Point mutations in a minibinder against a RiboL-PSP-HEPN domain-containing protein

The starting design is a 68-residue minibinder modelled on a RiboL-PSP-HEPN domain-containing protein from Eubacteriales, possibly a single domain of it.

Target: MEKASTLEGFEKALFSLDSKLSGVINTKLEIRAIGGFAMMYYGIRNKGYTIDIDSLTYKFDLIVSKLIEEVGEELGLEDDWLNTDCAMLEGFMNELAQEITWRDSKYVFKNIDLKVPDILGLIRSKAKAIHDGGLVPRSTDKKDLIDLLRNMEVNSIEEINSNEELKFIKSKYDRCYKYLCDIECW

Starting design: LSEKFKRKARRFGRKMEKWPMLLGYIVRPTAESPEGGKMTPQTRKDLRVLIADMINSLADLILEYLKQ

In silico complex, binder last:
């Protein structure tokens, strides 16, 4: 029974964590949220729920991890509702993070520096996930990619081919490109 | 089963969902370039980290089960 939450649920969790971090850390906690949280942040995801916030940053200090667990328990979230599992492989993380344009979030925190990718950065992260998934990419990554492309008003492989900003899909993530070729339009 | 075990089991499940993609990332350069398929030092390090995560996650779950 996984404890999914809405954008509002994660917002409450982030502000609770921000409060608990006061007096505990000397510099702001960096969070670079990707995945379902970022999709919901932009209002793009069909489902308004996700299980966690995936941060493309190095592993949190033990004391920060404990506070994350406390917030999760208090608010009915998983104890790893904020995690860096997507970044545990340094090469994987560096390959993606350096190519993303990070944007400051709309929230005002005292102890958290939260950034989210721009739309192209989200497309890049989903294209990479589909490419790396090989023969068994996750259906949620495919659906999210299509929703992101629709948000940019790109609805066919022909429009992918004519969009200079999306050329990286064919050149870097050819298995994702082949998937888009197979479905032709969306 | 205890609530602690159930939490660890759910965490194990969430980690397992990500492992195929991470393994695909690791093996794809080797599979797509068989003659030049030497694993780089970075990829070798990443493989060790992934394998350690798999083993430690399973061990943590098993040890918690044995406390029941």
């Amino acid at each position: 029974m996984e404890k999914a939450s809405t954008l509002e649920g994660f917002e409450k969790a982030l502000f609770s964590l921000d409060s608990k971090l006061s007096g505990v850390i000397n510099t702001k906690l960096e969070i670079r949220a990707i995945g379902g949280f970022a999709m919901m942040y932009y209002g793009i995801r069909n489902k308004g729920y996700t299980i966690d916030i995936d941060s493309l940053t190095y592993k949190f200090d033990l004391i920060v991890s404990k506070l994350i667990e406390e917030v999760g328990e208090e608010l009915g979230l998983e104890d790893d509702w904020l995690n860096t599992d997507c970044a545990m492989l340094e090469g994987f993380m560096n390959e993606l993070a350096q190519e993303i344009t990070w944007r400051d979030s709309k929230y005002v925190f005292k102890n958290i520096d939260l950034k989210v990718p721009d739309i192209l950065g989200l497309i890049r992260s989903k294209a990479k996930a589909i490419h790396d998934g090989g023969l068994v990419p996750r259906s949620t990554d495919k659906k999210d990619l299509i929703d992101l492309l629709r948000n940019m008003e790109v609805n066919s492989i022909e429009e992918i081919n004519s969009n200079e900003e999306l050329k990286f899909i064919k050149s870097k993530y050819d298995r994702c490109y082949k998937y888009l070729c197979d479905i032709e339009c969306w | 089963l205890s609530e602690k075990f159930k939490r660890k089991a759910r965490r194990f499940g969430r980690k397992m969902e990500k492992w195929p993609m991470l393994l695909g990332y690791i093996v794809r350069p080797t599979a797509e370039s068989p003659e030049g398929g030497k694993m780089t030092p970075q990829t070798r390090k990443d493989l060790r980290v992934l394998i350690a995560d798999m083993i430690n996650s399973l061990a943590d779950l098993i040890l918690e089960y044995l406390k029941q």

All structures and effects described here are computational predictions, and no binding was measured.

The binder meets the target with two helices. On helix 1, R7, R10, R14 and K18 form salt bridges with acidic target residues, among them E78, D79, D80 and D85. Further along, M21, L22, Y25 and I26 lie over the target's L89 and F92, while helix 2 runs beside target residues M88 to G91. Each mutant is built on and compared with the template, the best design up to that point.

1. The predicted effect of K6R/K18R on binding is favorable. Position 6 has no lasting contact with the target as either residue. K18 forms salt bridges with target D52, D54 and D85, whereas R18 keeps only the one with D54. Binder V49 gains contact with target M88, and binder Y25 loses a hydrogen bond to the target's G91 backbone. These changes do not clearly explain the gain, and neither mutation is tested alone. The double mutant becomes the template.

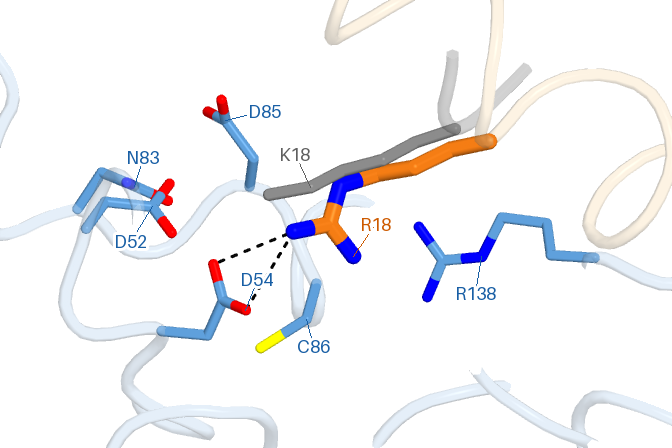
K18R near target D52, D54 and D85, with the old side chain in gray, the new one in orange and target residues in blue. Dashes in these pictures mark polar contacts in a single prediction; the discussion ignores those that don't recur across predictions.

2. When V49L is put into the binder, predicted affinity falls sharply. V49, on helix 2, rests against target M88 and L89, but leucine reaches only L89. Binder L50 picks up M88, while L22 loses target F92, Q42 loses G91, and D46 loses its hydrogen bond to the E90 backbone. The longer side chain may shift helix 2 out of position. V49 is kept.

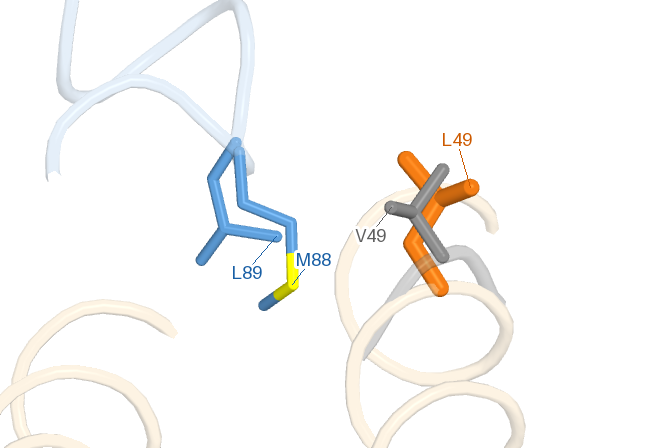
V49L beside target M88 and L89.

3. L22V is predicted to weaken binding greatly. L22, on helix 1, lies against target L89 and F92, whereas valine only grazes L89. The shorter side chain probably leaves this hydrophobic patch underfilled, and a new salt bridge from binder R14 to target E2 does not compensate. The template is unchanged.

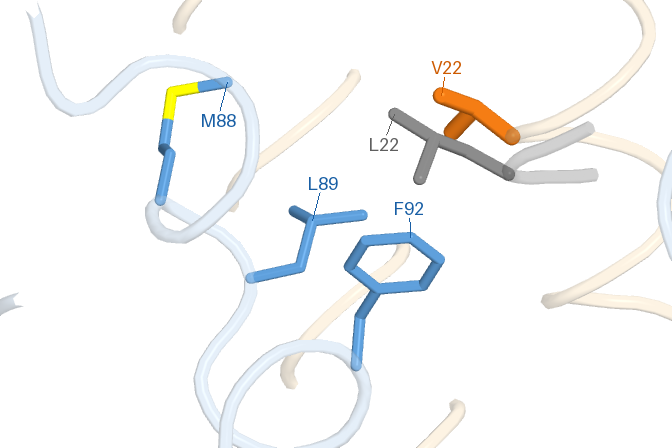
L22V with target M88, L89 and F92.

4. With R11K in place, modelled binding stays about level. In the template, R11 of helix 1 pairs with target D80 and D85; lysine pairs with D79 instead. This stretch of the target offers several carboxylates, so a flexible positive side chain can plausibly trade partners at little cost. R11 is retained.

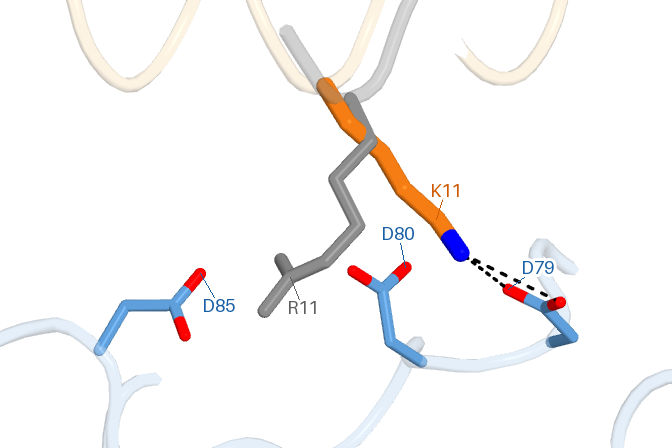
R11K among target D79, D80 and D85.

5. The computed effect of D53N on binding is detrimental. Aspartate and asparagine both lie against target M88 from helix 2, and no other contact changes. The mutation removes a negative charge while preserving size, but the contacts do not explain the loss. D53 stays.

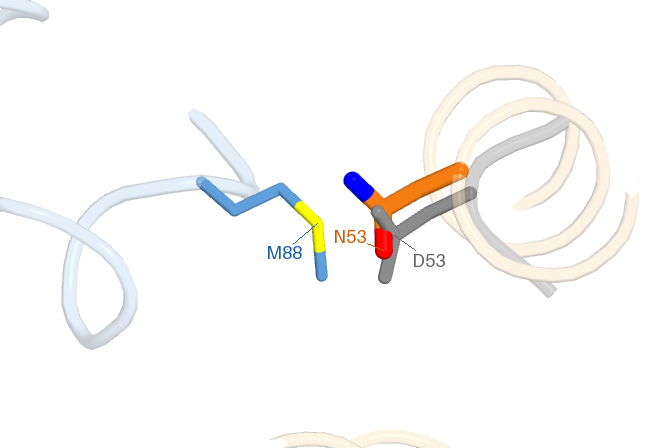
D53N next to target M88.

6. Putting R10N/Y25S into helix 1 lowers predicted affinity. N10 replaces the salt bridge to target E78 with a hydrogen bond and loses target M1. Y25 covers target L89, G91, F92 and D132 and hydrogen-bonds to the F92 backbone, while serine keeps only side contact with F92 and D132. Salt bridges also rearrange, with binder R28 losing target D132. Removing the broad aromatic ring is a plausible cause, though the two mutations are not separated. Neither is kept.

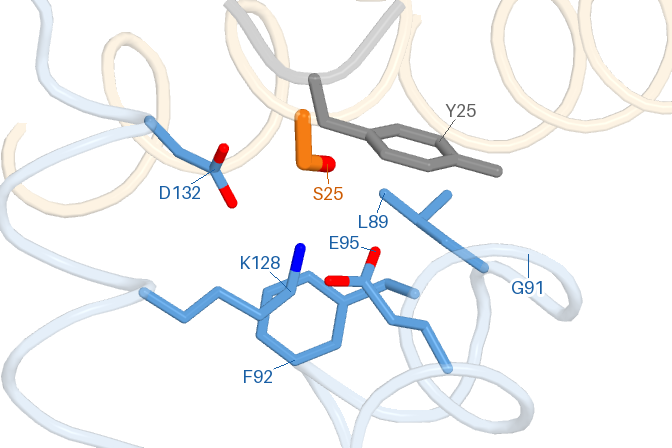
Y25S with target L89, G91, F92 and D132.

7. L22F strengthens binding in the model. Phenylalanine keeps leucine's contacts with target L89 and F92 and extends to C86 and M88. Together with the valine result, this suggests a hydrophobic patch that rewards fuller coverage. The gain comes even though binder M21 loses target D132 and binder R18 approaches the positive target R138. L22F joins the template.

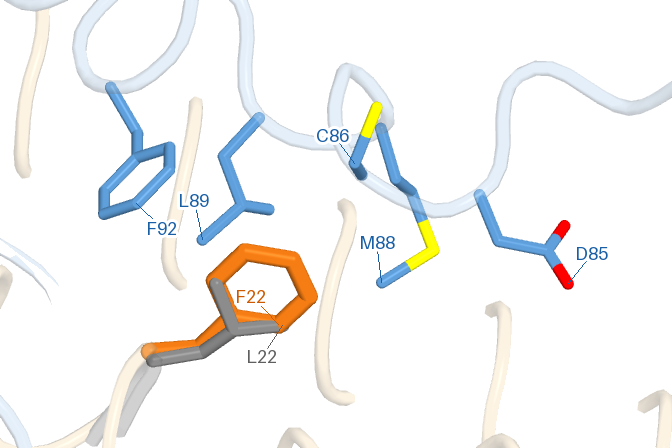
L22F with target C86, M88, L89 and F92.

8. With R14V in place, predicted binding falls. R14, on helix 1, lies along target I51 and forms a salt bridge with D80. Valine has no charge and hardly reaches I51, and binder R10 also loses contact with target M1 and E2. Arginine probably suits this site because it offers both a long aliphatic stem and a positive tip. R14 is kept.

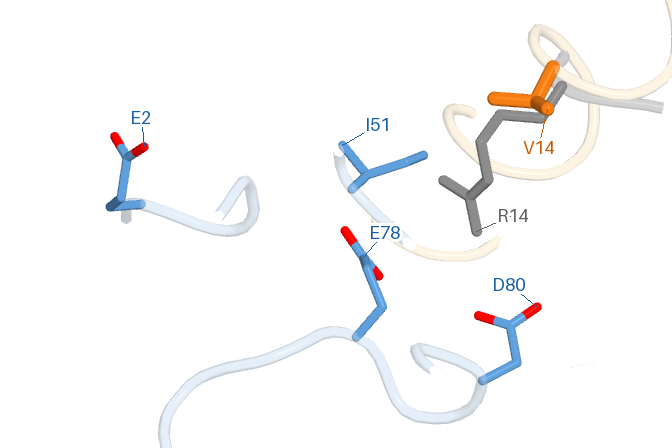
R14V near target I51 and D80.

9. The predicted effect of R10F on binding is roughly neutral. R10 touches target M1 and E2 and pairs with E78, but also sits near the positive K3. Phenylalanine gives up the salt bridge and a hydrogen bond to the M1 backbone, resting instead on E2 and I51, while binder R14 gains a salt bridge to target D52. The gains and losses appear to balance, and R10 stays.

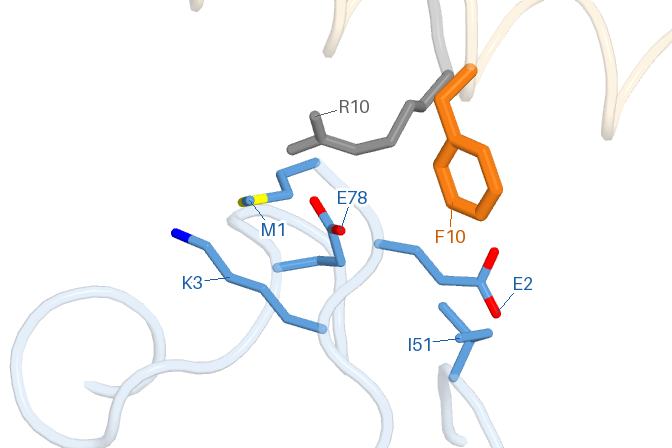
R10F with target M1, E2, I51 and E78.

10. When R14W/K15H goes into the binder, predicted affinity drops steeply. The mutant cannot be placed reliably on the target, so its contacts are unknown. In the template, R14 engages target I51 and D80, and K15 just brushes D85. Removing neighboring positive charges from a helix that faces an acidic surface is a likely cause, and the bulk of tryptophan may add to it. The mutant is discarded.

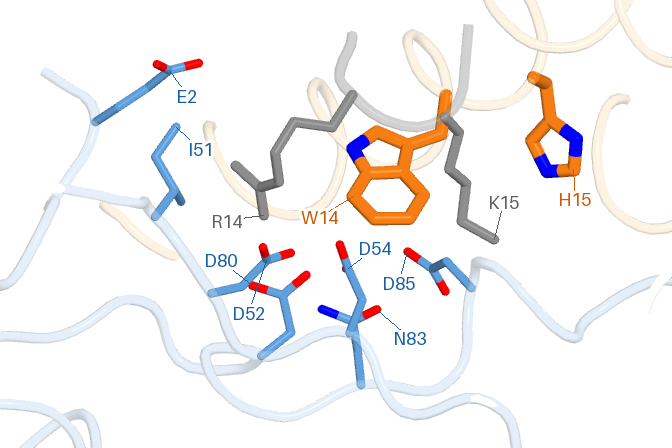
R14W/K15H laid onto the template's pose, near target I51, D80 and D85.

11. R14E/D53W is expected to weaken binding substantially. E14 still touches target I51 but loses the D80 salt bridge and brings a negative charge near D52. W53 keeps target M88 and adds D85. Binder R11 and R18 find new acidic partners, while R7 loses target D79. The charge reversal is a plausible cause, but single mutations at both positions also lower predicted binding, so either may contribute. Neither is adopted.

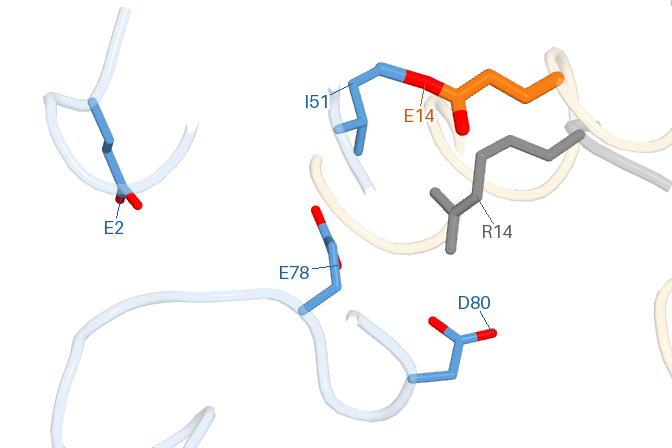
R14E with target E2, I51, E78 and D80.

12. With F22Y/K45M in place, computed binding declines. Y22 keeps target M88, L89 and F92 and hydrogen-bonds to the D85 backbone, but loses C86. On helix 2, methionine gives up the salt bridge from K45 to target E90 and finds no lasting contact. The cost could come from a hydroxyl at the hydrophobic patch, from the lost charge pair, or from both. F22 and K45 remain.

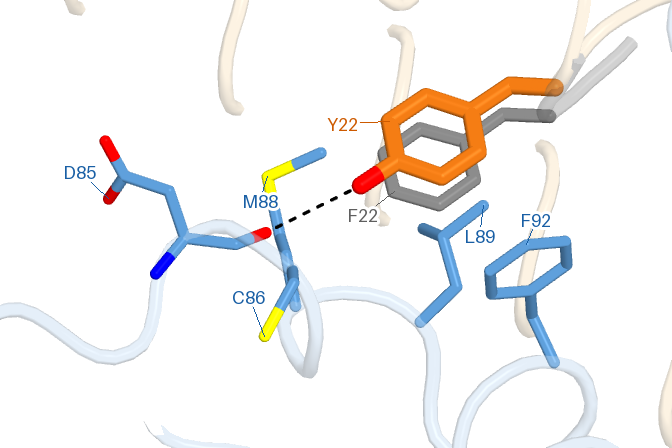
F22Y with target D85, C86, M88, L89 and F92.

13. The modelled effect of R10E on binding is about neutral. Glutamate keeps the hydrogen bond to the target's M1 backbone and the contact with E2. It loses the E78 salt bridge and sits near the negative E2 and E78, but ends the repulsion from K3. As with phenylalanine, the result suggests that charge at position 10 matters little. The template is unchanged.

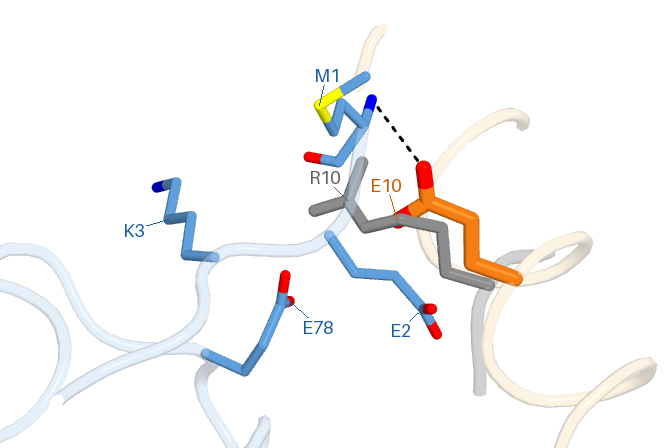
R10E among target M1, E2, K3 and E78.

14. Introducing P29K raises predicted affinity. P29, on helix 1, has no stable contact with the target, whereas lysine forms a salt bridge with E95. Binder M21 and Y25 gain contact with target D132, and Y25 regains its hydrogen bond to the G91 backbone while losing L89. The new charge pair probably helps, and removing proline may also let the helix settle differently. P29K joins the template.

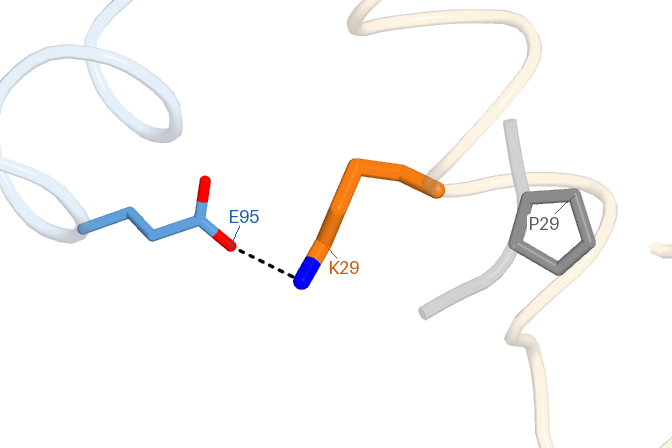
P29K next to target E95.

15. R10W/D46R is predicted to weaken binding severely. W10 rests on target E2 and I51, much as phenylalanine does. D46, on helix 2, lies against target L89 and hydrogen-bonds to the backbone of E90 and G91. Arginine loses those bonds and only skims the site, and binder Q42 also loses G91. Since position 10 tolerates very different residues, D46R is the likelier cause, although it is not tested alone. Neither mutation is kept.

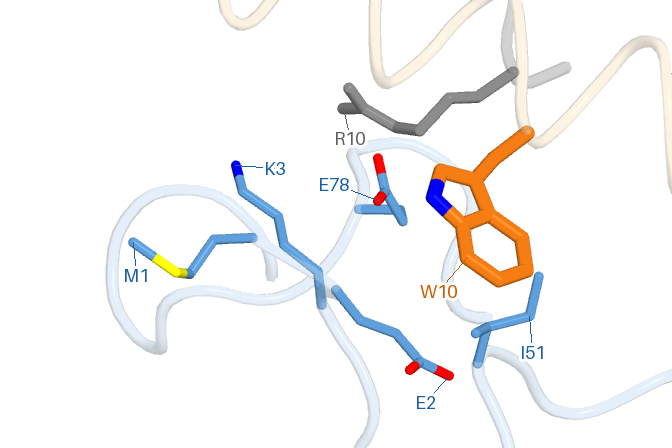
R10W with target M1, E2, I51 and E78.

16. With F22K in place, predicted binding falls. Lysine reaches target M88 and L89 and hydrogen-bonds to the D85 backbone, but loses C86 and F92. Binder R18 and I26 also lose packing contacts. A narrow, charged side chain seems a poor substitute for an aromatic ring on this patch, even with an added hydrogen bond. F22 stays.

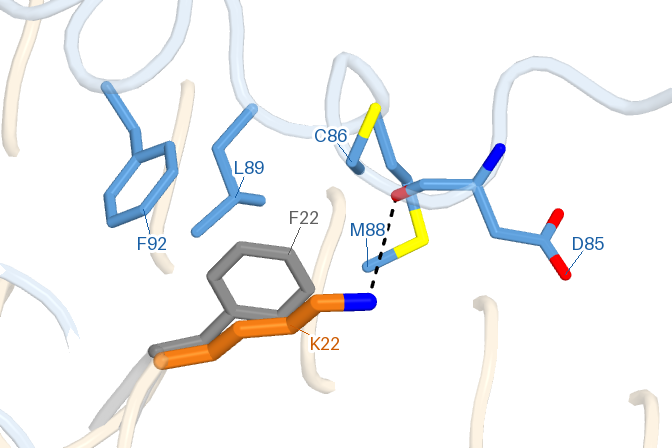
F22K with target D85, C86, M88, L89 and F92.

17. The predicted effect of I26Q on binding is unfavorable. I26, on helix 1, sits against target L89, which glutamine scarcely touches. With no other contact changing, the loss of this nonpolar contact is the probable reason. I26 is retained.

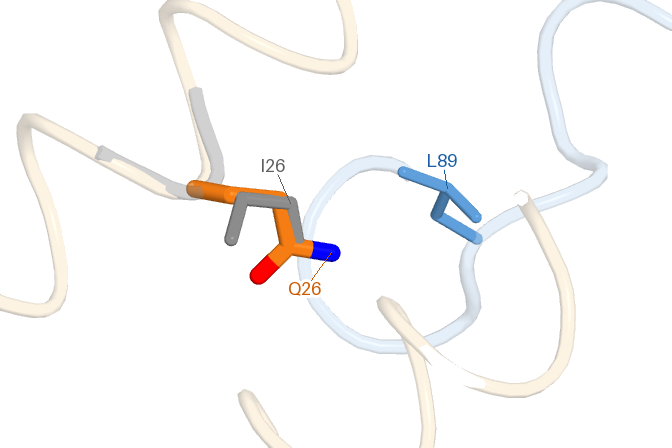
I26Q beside target L89.

The best design is the mutant from paragraph 14, which carries K6R/K18R/L22F/P29K. Its interface is modelled with confidence, and it is predicted to bind far better than the starting design.

Final design: LSEKFRRKARRFGRKMERWPMFLGYIVRKTAESPEGGKMTPQTRKDLRVLIADMINSLADLILEYLKQ

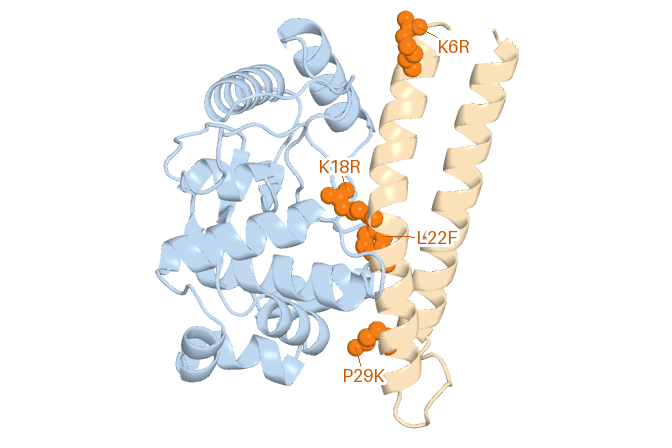
The final complex, with the target in pale blue, the binder in pale orange and side chains that differ from the start as orange spheres.

The predictions favor a binder that covers the target's C86, M88, L89 and F92 with closely fitted nonpolar side chains. Phenylalanine is the best residue tried at binder position 22, supported by isoleucine at 26 and valine at 49. Along the target backbone from E90 to F92, the favored designs keep Y25 and D46 as hydrogen-bonding partners, with K45 paired to E90, although these three are mutated only in combination.

On either side of the patch, the predictions favor long, positive side chains facing target carboxylates: arginine at 14 toward D80 and lysine at 29 toward E95. R18 is carried forward beside target D54, but its own contribution is unresolved. Position 11 accepts lysine or arginine, and position 10 tolerates aromatic or acidic residues. The changes to avoid are a small or charged residue at 22, a polar one at 26, a longer one at 49, loss of the arginine at 14, and replacement of the aspartate at 53 or, less certainly, at 46.